# Reading the interface of a minibinder against Cas2

The target is the bacterial CRISPR-associated endoribonuclease Cas2: MQYSGYRLLWLQVLFDLPVVNKEQRKRASDFRNNLLDLGFSMAQFSVYMRHCKGREEAETFIKKIEKYMPDQGTVHMLVITDKQYESIKTFYCGTKSRLKSPDQLLLF

The starting design is an 81-residue minibinder: GSSHELVPLKIFGEIYKVKLSIFVIEGPEEVLFSVKDKNGKARSFDLTWEDFKEVIEQAKENKDKVSDKIIELLEEVLASQ

The predicted pose of the binder on its target:
Amino acid sequence: MQYSGYRLLWLQVLFDLPVVNKEQRKRASDFRNNLLDLGFSMAQFSVYMRHCKGREEAETFIKKIEKYMPDQGTVHMLVITDKQYESIKTFYCGTKSRLKSPDQLLLF
Amino acid sequence: GSSHELVPLKIFGEIYKVKLSIFVIEGPEEVLFSVKDKNGKARSFDLTWEDFKEVIEQAKENKDKVSDKIIELLEEVLASQ
Repeated sequence: MQYSGYRLLWLQVLFDLPVVNKEQRKRASDFRNNLLDLGFSMAQFSVYMRHCKGREEAETFIKKIEKYMPDQGTVHMLVITDKQYESIKTFYCGTKSRLKSPDQLLLF
Repeated sequence: GSSHELVPLKIFGEIYKVKLSIFVIEGPEEVLFSVKDKNGKARSFDLTWEDFKEVIEQAKENKDKVSDKIIELLEEVLASQ
């Protein structure tokens, strides 16, 4: 029996939620914060990913997210392998950068 | 030591005591404003640019807890839109 047979996976959540009014923006923010609370990290504006120890853990988090699913918008969830994650091709297009991280402030 | 200052910000009717470690991402219809709470946990908020300006005003009202450099950075982000 192989204990190393578990495959490391990534659970990816992609969403497009309405944000036209204040209630919608609060709901979108709540959804983001629920994902952060579950250990997800933001990969892109509305793309969040979590490393999972096998299929059972991925399914557990899928079920948890389903309980907080918003009643408007679109949410996609998919599971990929570490190999697929490592093969992601990334291109930086355009010049709108807003990454602001004052490193000195993070060190306080 | 333990002199990290937390700023009270009112967002969506709730008050968050946060450390302004700023990470802002522009979206098509909103700005994503991210901060850390007292435990270092990330919180993210979908704000209009008008809401973001109000957050900056709240930070300015807490000048004893927020450096001028942070305020300048926040205003630079607002102006870049």

The site on Cas2 has a polar, helical face that includes Lys22, Arg25, Lys26, Ser29, Arg32, Asn33 and Asp37. Nearby lie the target's hydrophobic Val19, Met42 and Phe45 and its C-terminal segment. All structures and outcomes here are computed, and none has been checked by experiment. Each variant is built on the best design so far, called the reference, and compared with it.

## 1. H4M and D46W

What do H4M, in a loop, and D46W, on strand 5, do to the starting design? The variant is predicted to bind far worse. Binder Asp46 normally forms a salt bridge with target Arg32 and hydrogen bonds with target Ser29, while binder His4 has no stable partner. The variant cannot be placed reliably on Cas2, so blaming the bulky, uncharged tryptophan is only an inference.

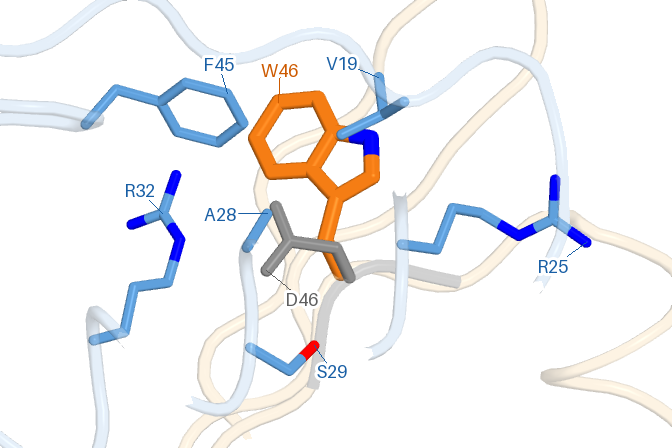
D46W near target Arg25, Ser29 and Arg32, with the old side chain gray, the new one orange and target residues blue. The close-ups each come from a single predicted structure, whose polar contacts are dashed; the text counts only contacts that most of the models share.

## 2. I25Y and G27I

How does added bulk fare, with I25Y on strand 3 and G27I in the following loop? Predicted affinity decreases. The tyrosine keeps isoleucine's contacts with target Met42 and Phe45, reaches Gln44 and hydrogen-bonds to Arg98. Binder Ile27 only grazes Cas2, however, and binder Glu30 leaves target Phe45, perhaps because the loop is less adaptable without glycine.

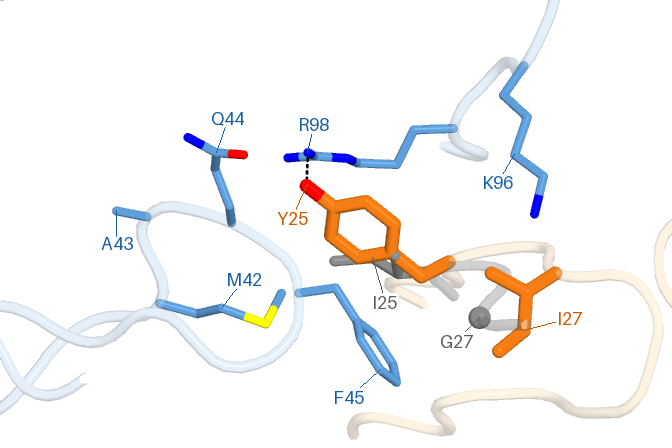
I25Y and G27I near target Met42, Gln44, Phe45 and Arg98.

## 3. I22G and D51E

What about the loop substitution I22G together with D51E on helix 1? The calculation favors this pair, which enters the reference. Binder position 22 has only glancing contact before and after, and Glu51 preserves the salt bridge to target Arg25. The binder shifts, bringing its Ala42 against target Leu36. A freer loop or a longer acid could be responsible.

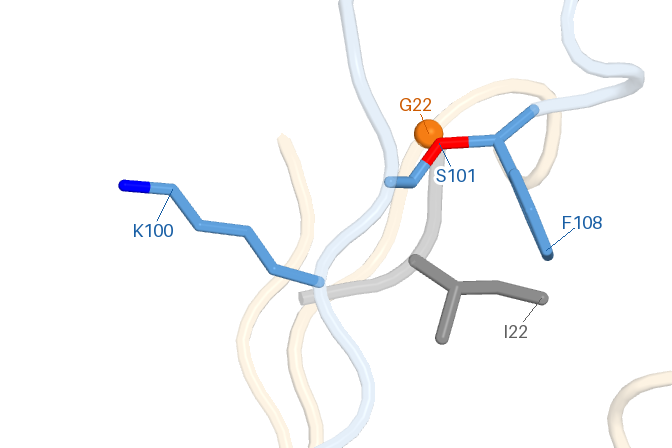
I22G near target Lys100, Ser101 and Phe108.

## 4. E30D and L32Q

Where does the design go with E30D in a loop and L32Q on strand 4? Predicted affinity is much lower. Binder Leu32 rests against target Arg32, Met42 and Phe45, which glutamine merely brushes, plausibly because an amide suits this largely nonpolar patch poorly. The shortened binder Asp30 also leaves target Phe45, and binder Asp46 loses some of its contacts.

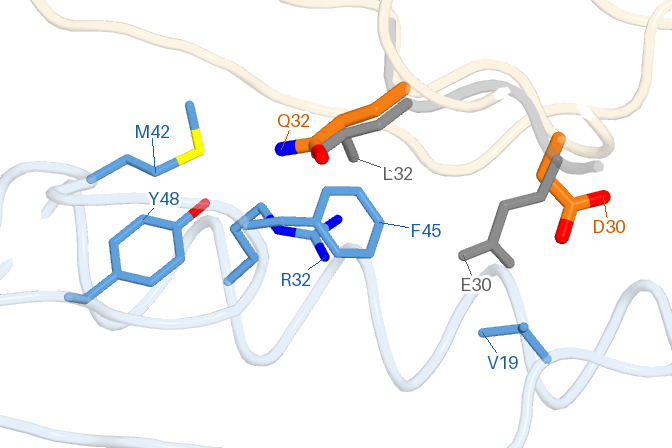
L32Q and E30D near target Val19, Arg32, Met42 and Phe45.

## 5. F12G and D46E

What follows from F12G, in a loop, combined with D46E? The variant is strongly disfavored by the calculation. Binder Phe12 lies along target Lys22, Arg25 and Lys26, and glycine gives up nearly all of that contact. Binder Glu46 retains the salt bridge to target Arg32 but loses the side-chain hydrogen bond to Ser29 and the contact with Val19. Either substitution could carry the cost.

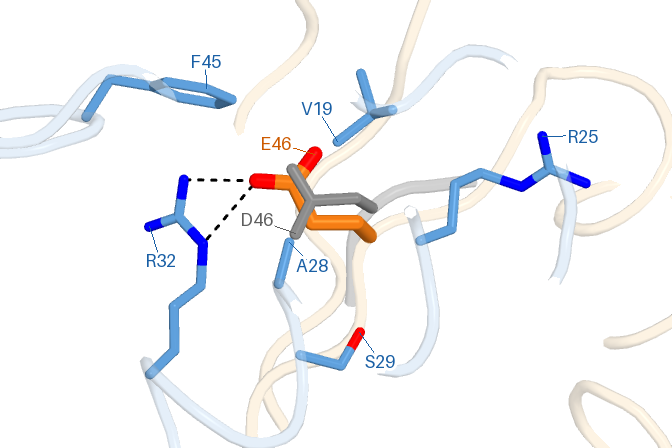
D46E near target Val19, Arg25, Ser29 and Arg32.

## 6. E29N and T48S

Do two modest loop substitutions, E29N and T48S, matter? They are expected to enhance affinity, and both are carried forward. Binder position 29 has no lasting contact in either form, and Ser48 leans on target Arg25 as threonine does. The binder repositions, and its Asp46 even loses a hydrogen bond to target Ser29, so the contacts do not explain the gain.

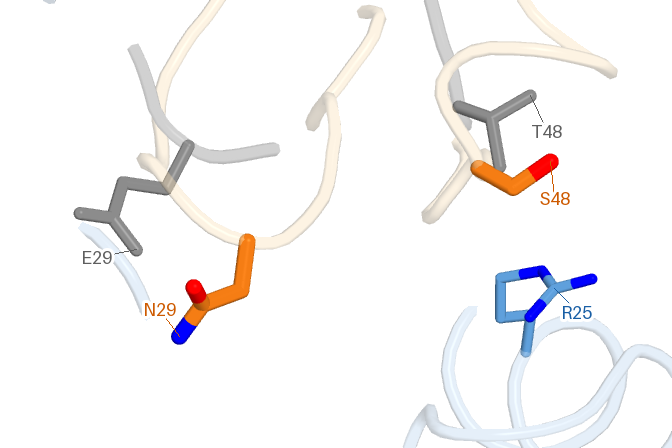
T48S and E29N shown with target Arg25.

## 7. L47Y

What does L47Y, on strand 5, do alone? Predicted affinity is about the same, and the reference keeps leucine. Both side chains only skim target Arg25. As the binder shifts, it gains contacts with target Phe108 and loses others with Leu36 and Val19, changes that may offset each other.

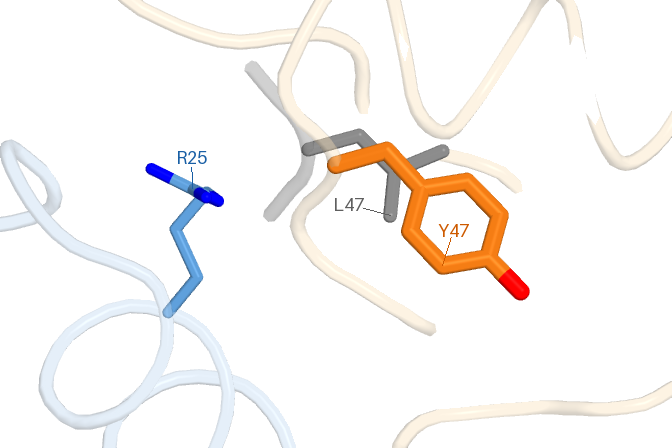
L47Y shown with target Arg25.

## 8. E26V and S48Y

How about E26V on strand 3, paired with S48Y? The calculation shows no clear preference, so neither is kept. Binder Val26 meets target Gln104, and binder Tyr48 contacts target Arg25 as serine does. Backbone hydrogen bonds form with target Leu106 and Phe108, while binder Leu32 and Asp46 lose some packing.

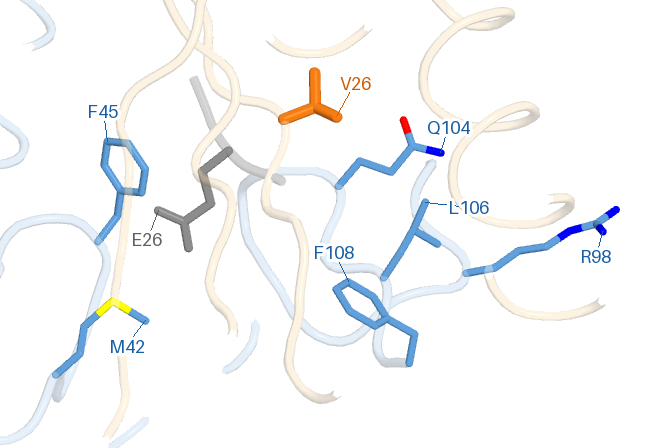
E26V near target Phe45, Arg98 and Gln104.

## 9. F23L and E51R

What happens when F23L, on strand 3, accompanies the charge reversal E51R? Predicted affinity decreases sharply. Binder position 23 trades target Leu105 for Met42 and Leu106, so it still has hydrophobic partners. Binder Arg51 finds no stable partner, and the salt bridge to target Arg25 disappears. Replacing an attraction with like charges is the likelier cause, though it is not tested alone.

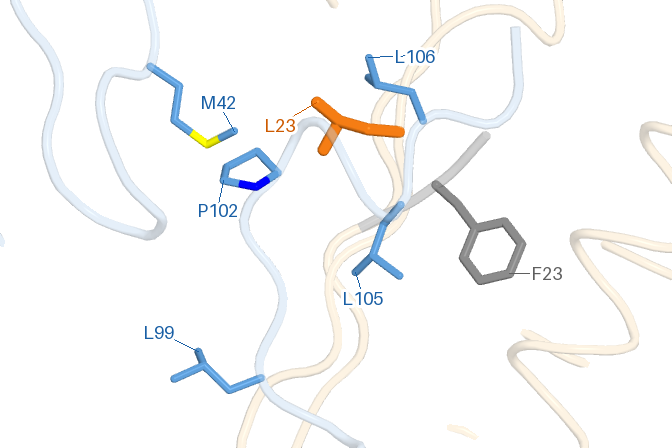
F23L near target Met42, Leu105 and Leu106.

## 10. L47Q and E51H

How do L47Q and E51H compare with the reference? This variant is predicted to bind much worse. Binder Gln47, like leucine, stays at the fringe of target Arg25. Histidine lacks the negative charge needed for the salt bridge to that arginine, and a new hydrogen bond to it from binder Asn29 apparently does not compensate.

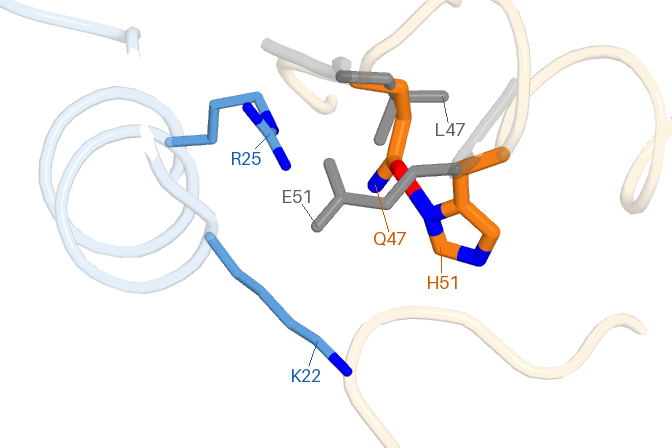
E51H and L47Q near target Lys22 and Arg25.

## 11. L32Y and D46F

What do two aromatic substitutions, L32Y and D46F, bring? They are expected to reduce affinity greatly. Binder Tyr32 keeps leucine's partners and adds a hydrogen bond to target Tyr48. Binder Phe46 also makes broad contact but cannot form the salt bridge to target Arg32. Extra surface seems a poor exchange for that charge pair, although the tyrosine may contribute to the loss.

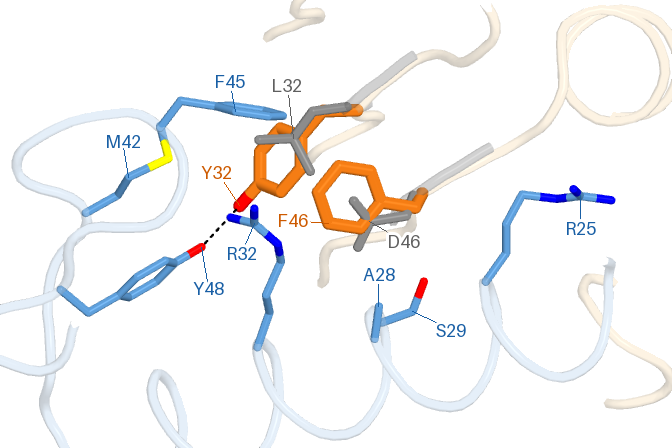
D46F and L32Y near target Arg32, Met42, Phe45 and Tyr48.

## 12. F12T and E51D

What if F12T comes with E51D, a return to the starting acid? Predicted affinity is lower. Binder Phe12 spans target Lys22, Arg25, Lys26 and Ser29, whereas threonine reaches only Lys22. Binder Asp51 still pairs with target Arg25. Shorter reach at either position could explain the result.

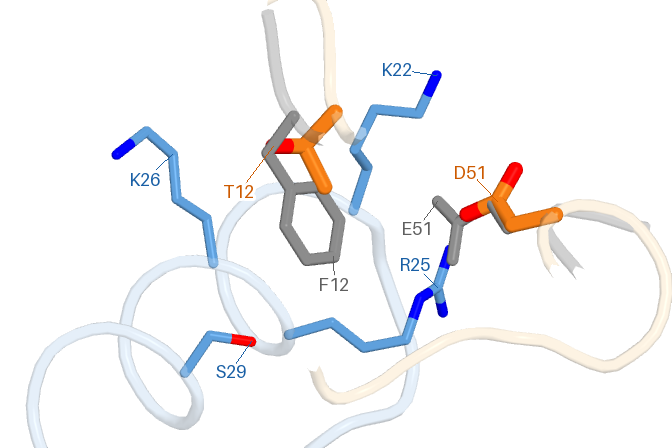
F12T and E51D near target Lys22, Arg25, Lys26 and Ser29.

## 13. L32V

How does the conservative substitution L32V fare alone? It is disfavored by the calculation. Valine keeps contact with target Arg32 and Phe45 but no longer reaches Met42, and the binder shifts. Since both side chains are hydrophobic, leucine's length and shape probably matter too.

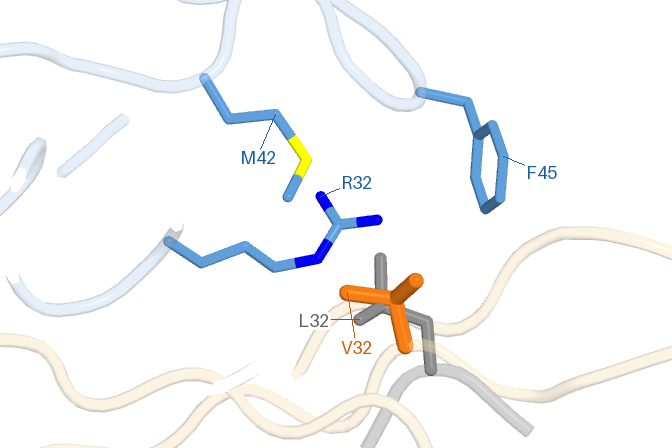
L32V near target Arg32, Met42 and Phe45.

## 14. D46Y and S48D

What comes of moving an acid along the chain, through D46Y and S48D? Predicted affinity is far lower. Binder Asp48 gains a salt bridge to target Arg25, while binder Tyr46 spreads over the target helix without the salt bridge to Arg32. Contacts with target Met42 and Leu36 also lapse. The placement of the acid appears to matter, since net charge is unchanged.

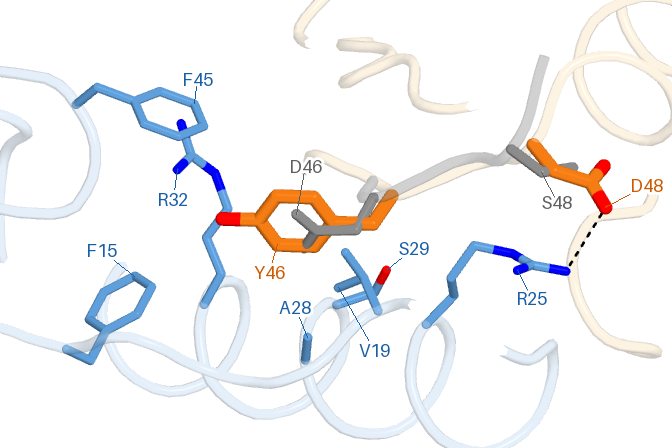
D46Y and S48D near target Arg25, Ala28, Ser29 and Arg32.

## 15. I25V and L32E

What should we expect from I25V with L32E? The calculation strongly disfavors the pair. Yet binder Val25 gains contact with target Met42 and Phe45, and binder Glu32 adds a salt bridge to target Arg32 and a hydrogen bond to Tyr48. The contacts alone do not explain the loss. One possibility is the cost of stripping water from a charge beside hydrophobic residues.

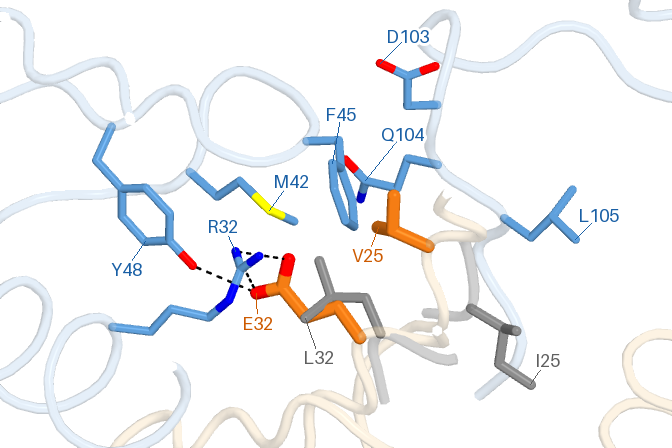
L32E and I25V near target Arg32, Met42, Phe45 and Tyr48.

## 16. F12Q

What does exchanging a ring for an amide, in F12Q, do? Predicted affinity increases, and this variant becomes the reference. Glutamine covers less of the target helix than phenylalanine, but it stays against Lys26 and hydrogen-bonds to Ser29. The binder shifts, and its Glu14 gains a salt bridge to target Lys26, although its Leu32 leaves target Met42. A polar side chain with enough reach seems to suit this face.

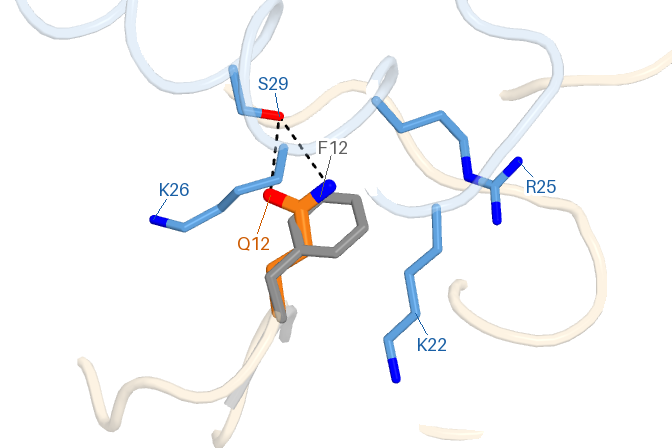
F12Q near target Lys22, Arg25, Lys26 and Ser29.

## 17. I25N and L74F

How does the new reference respond to I25N plus L74F on helix 2? The variant is predicted to bind worse. Binder Ile25 touches target Phe45, Gln104 and Leu105, of which asparagine retains only Phe45. Binder Phe74 loses leucine's contact with target Phe108. Both substitutions withdraw contact from the target's C-terminal segment, and either may account for the decline.

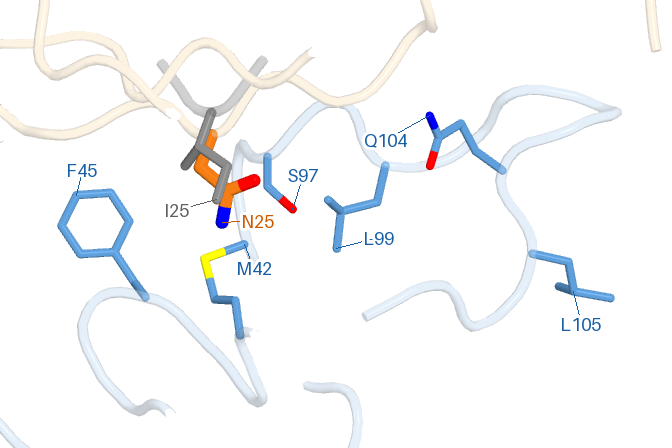
I25N near target Phe45, Gln104 and Leu105.

## 18. F45R

What is the effect of F45R, on the binder's strand 5? It is expected to reduce affinity. Old and new side chains alike make only marginal contact with target Ser29 and Asn33, so the effect is probably indirect. Binder Gln12 loses its hydrogen bond to target Ser29, and contacts with target Leu36 and Val19 fall away, though binder Glu30 gains a salt bridge to target Arg32.

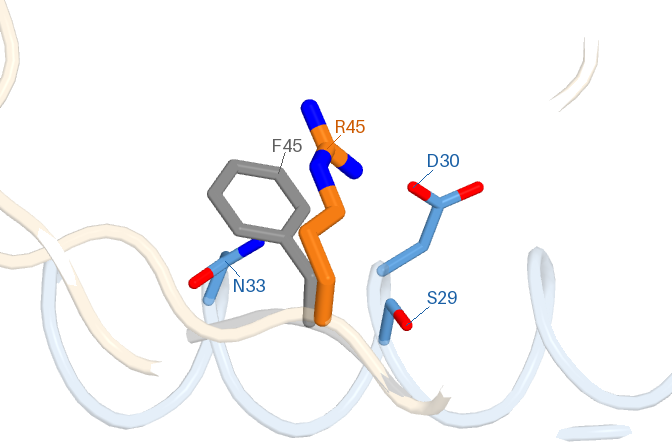
F45R near target Ser29, Asp30 and Asn33.

## What Cas2 asks of a binder

The best design overall is variant 16: GSSHELVPLKIQGEIYKVKLSGFVIEGPNEVLFSVKDKNGKARSFDLSWEEFKEVIEQAKENKDKVSDKIIELLEEVLASQ

It carries F12Q, I22G, E29N, T48S and D51E. Its interface is modelled with confidence, and it is predicted to bind far better than the start.

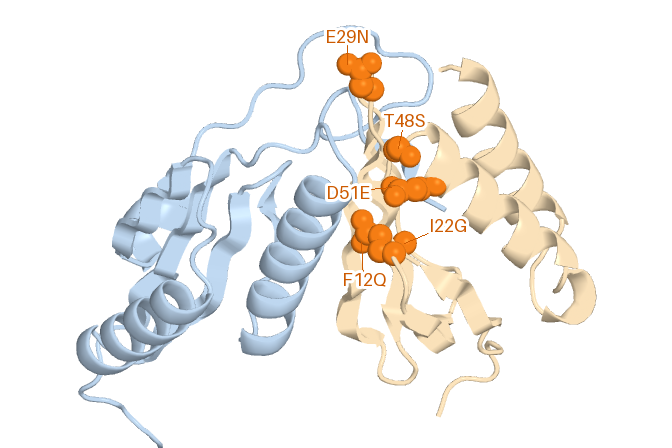
The whole final complex, with the target pale blue, the binder pale orange and side chains that differ from the start as orange spheres.

Along the target helix, the predictions favor well-placed charges and polar groups. Binder Asp46 pairs with target Arg32, binder Glu51 with target Arg25, and binder Gln12 hydrogen-bonds to target Ser29. Binder Glu14 and Arg43, which are never varied, add salt bridges to target Lys26 and Asp37, respectively.

Around target Phe45, the predictions favor aliphatic side chains, namely binder Leu32 and Ile25. The target's C-terminal segment, from Gln104 to Phe108, forms backbone hydrogen bonds with binder Gly22, Val24 and Glu26 and rests against hydrophobic binder residues including Phe23 and Leu74.

The calculation disfavors variants that replace binder Asp46, even with glutamate, remove the acid at 51, put a small residue at 12 or arginine at 45, or make position 32 shorter, polar, charged or aromatic. Single substitutions support the preferences at binder positions 12, 32 and 45, while the others are inferred from pairs. Added contacts alone do not ensure higher predicted affinity: the favored side chains match their neighbors in charge, polarity and reach.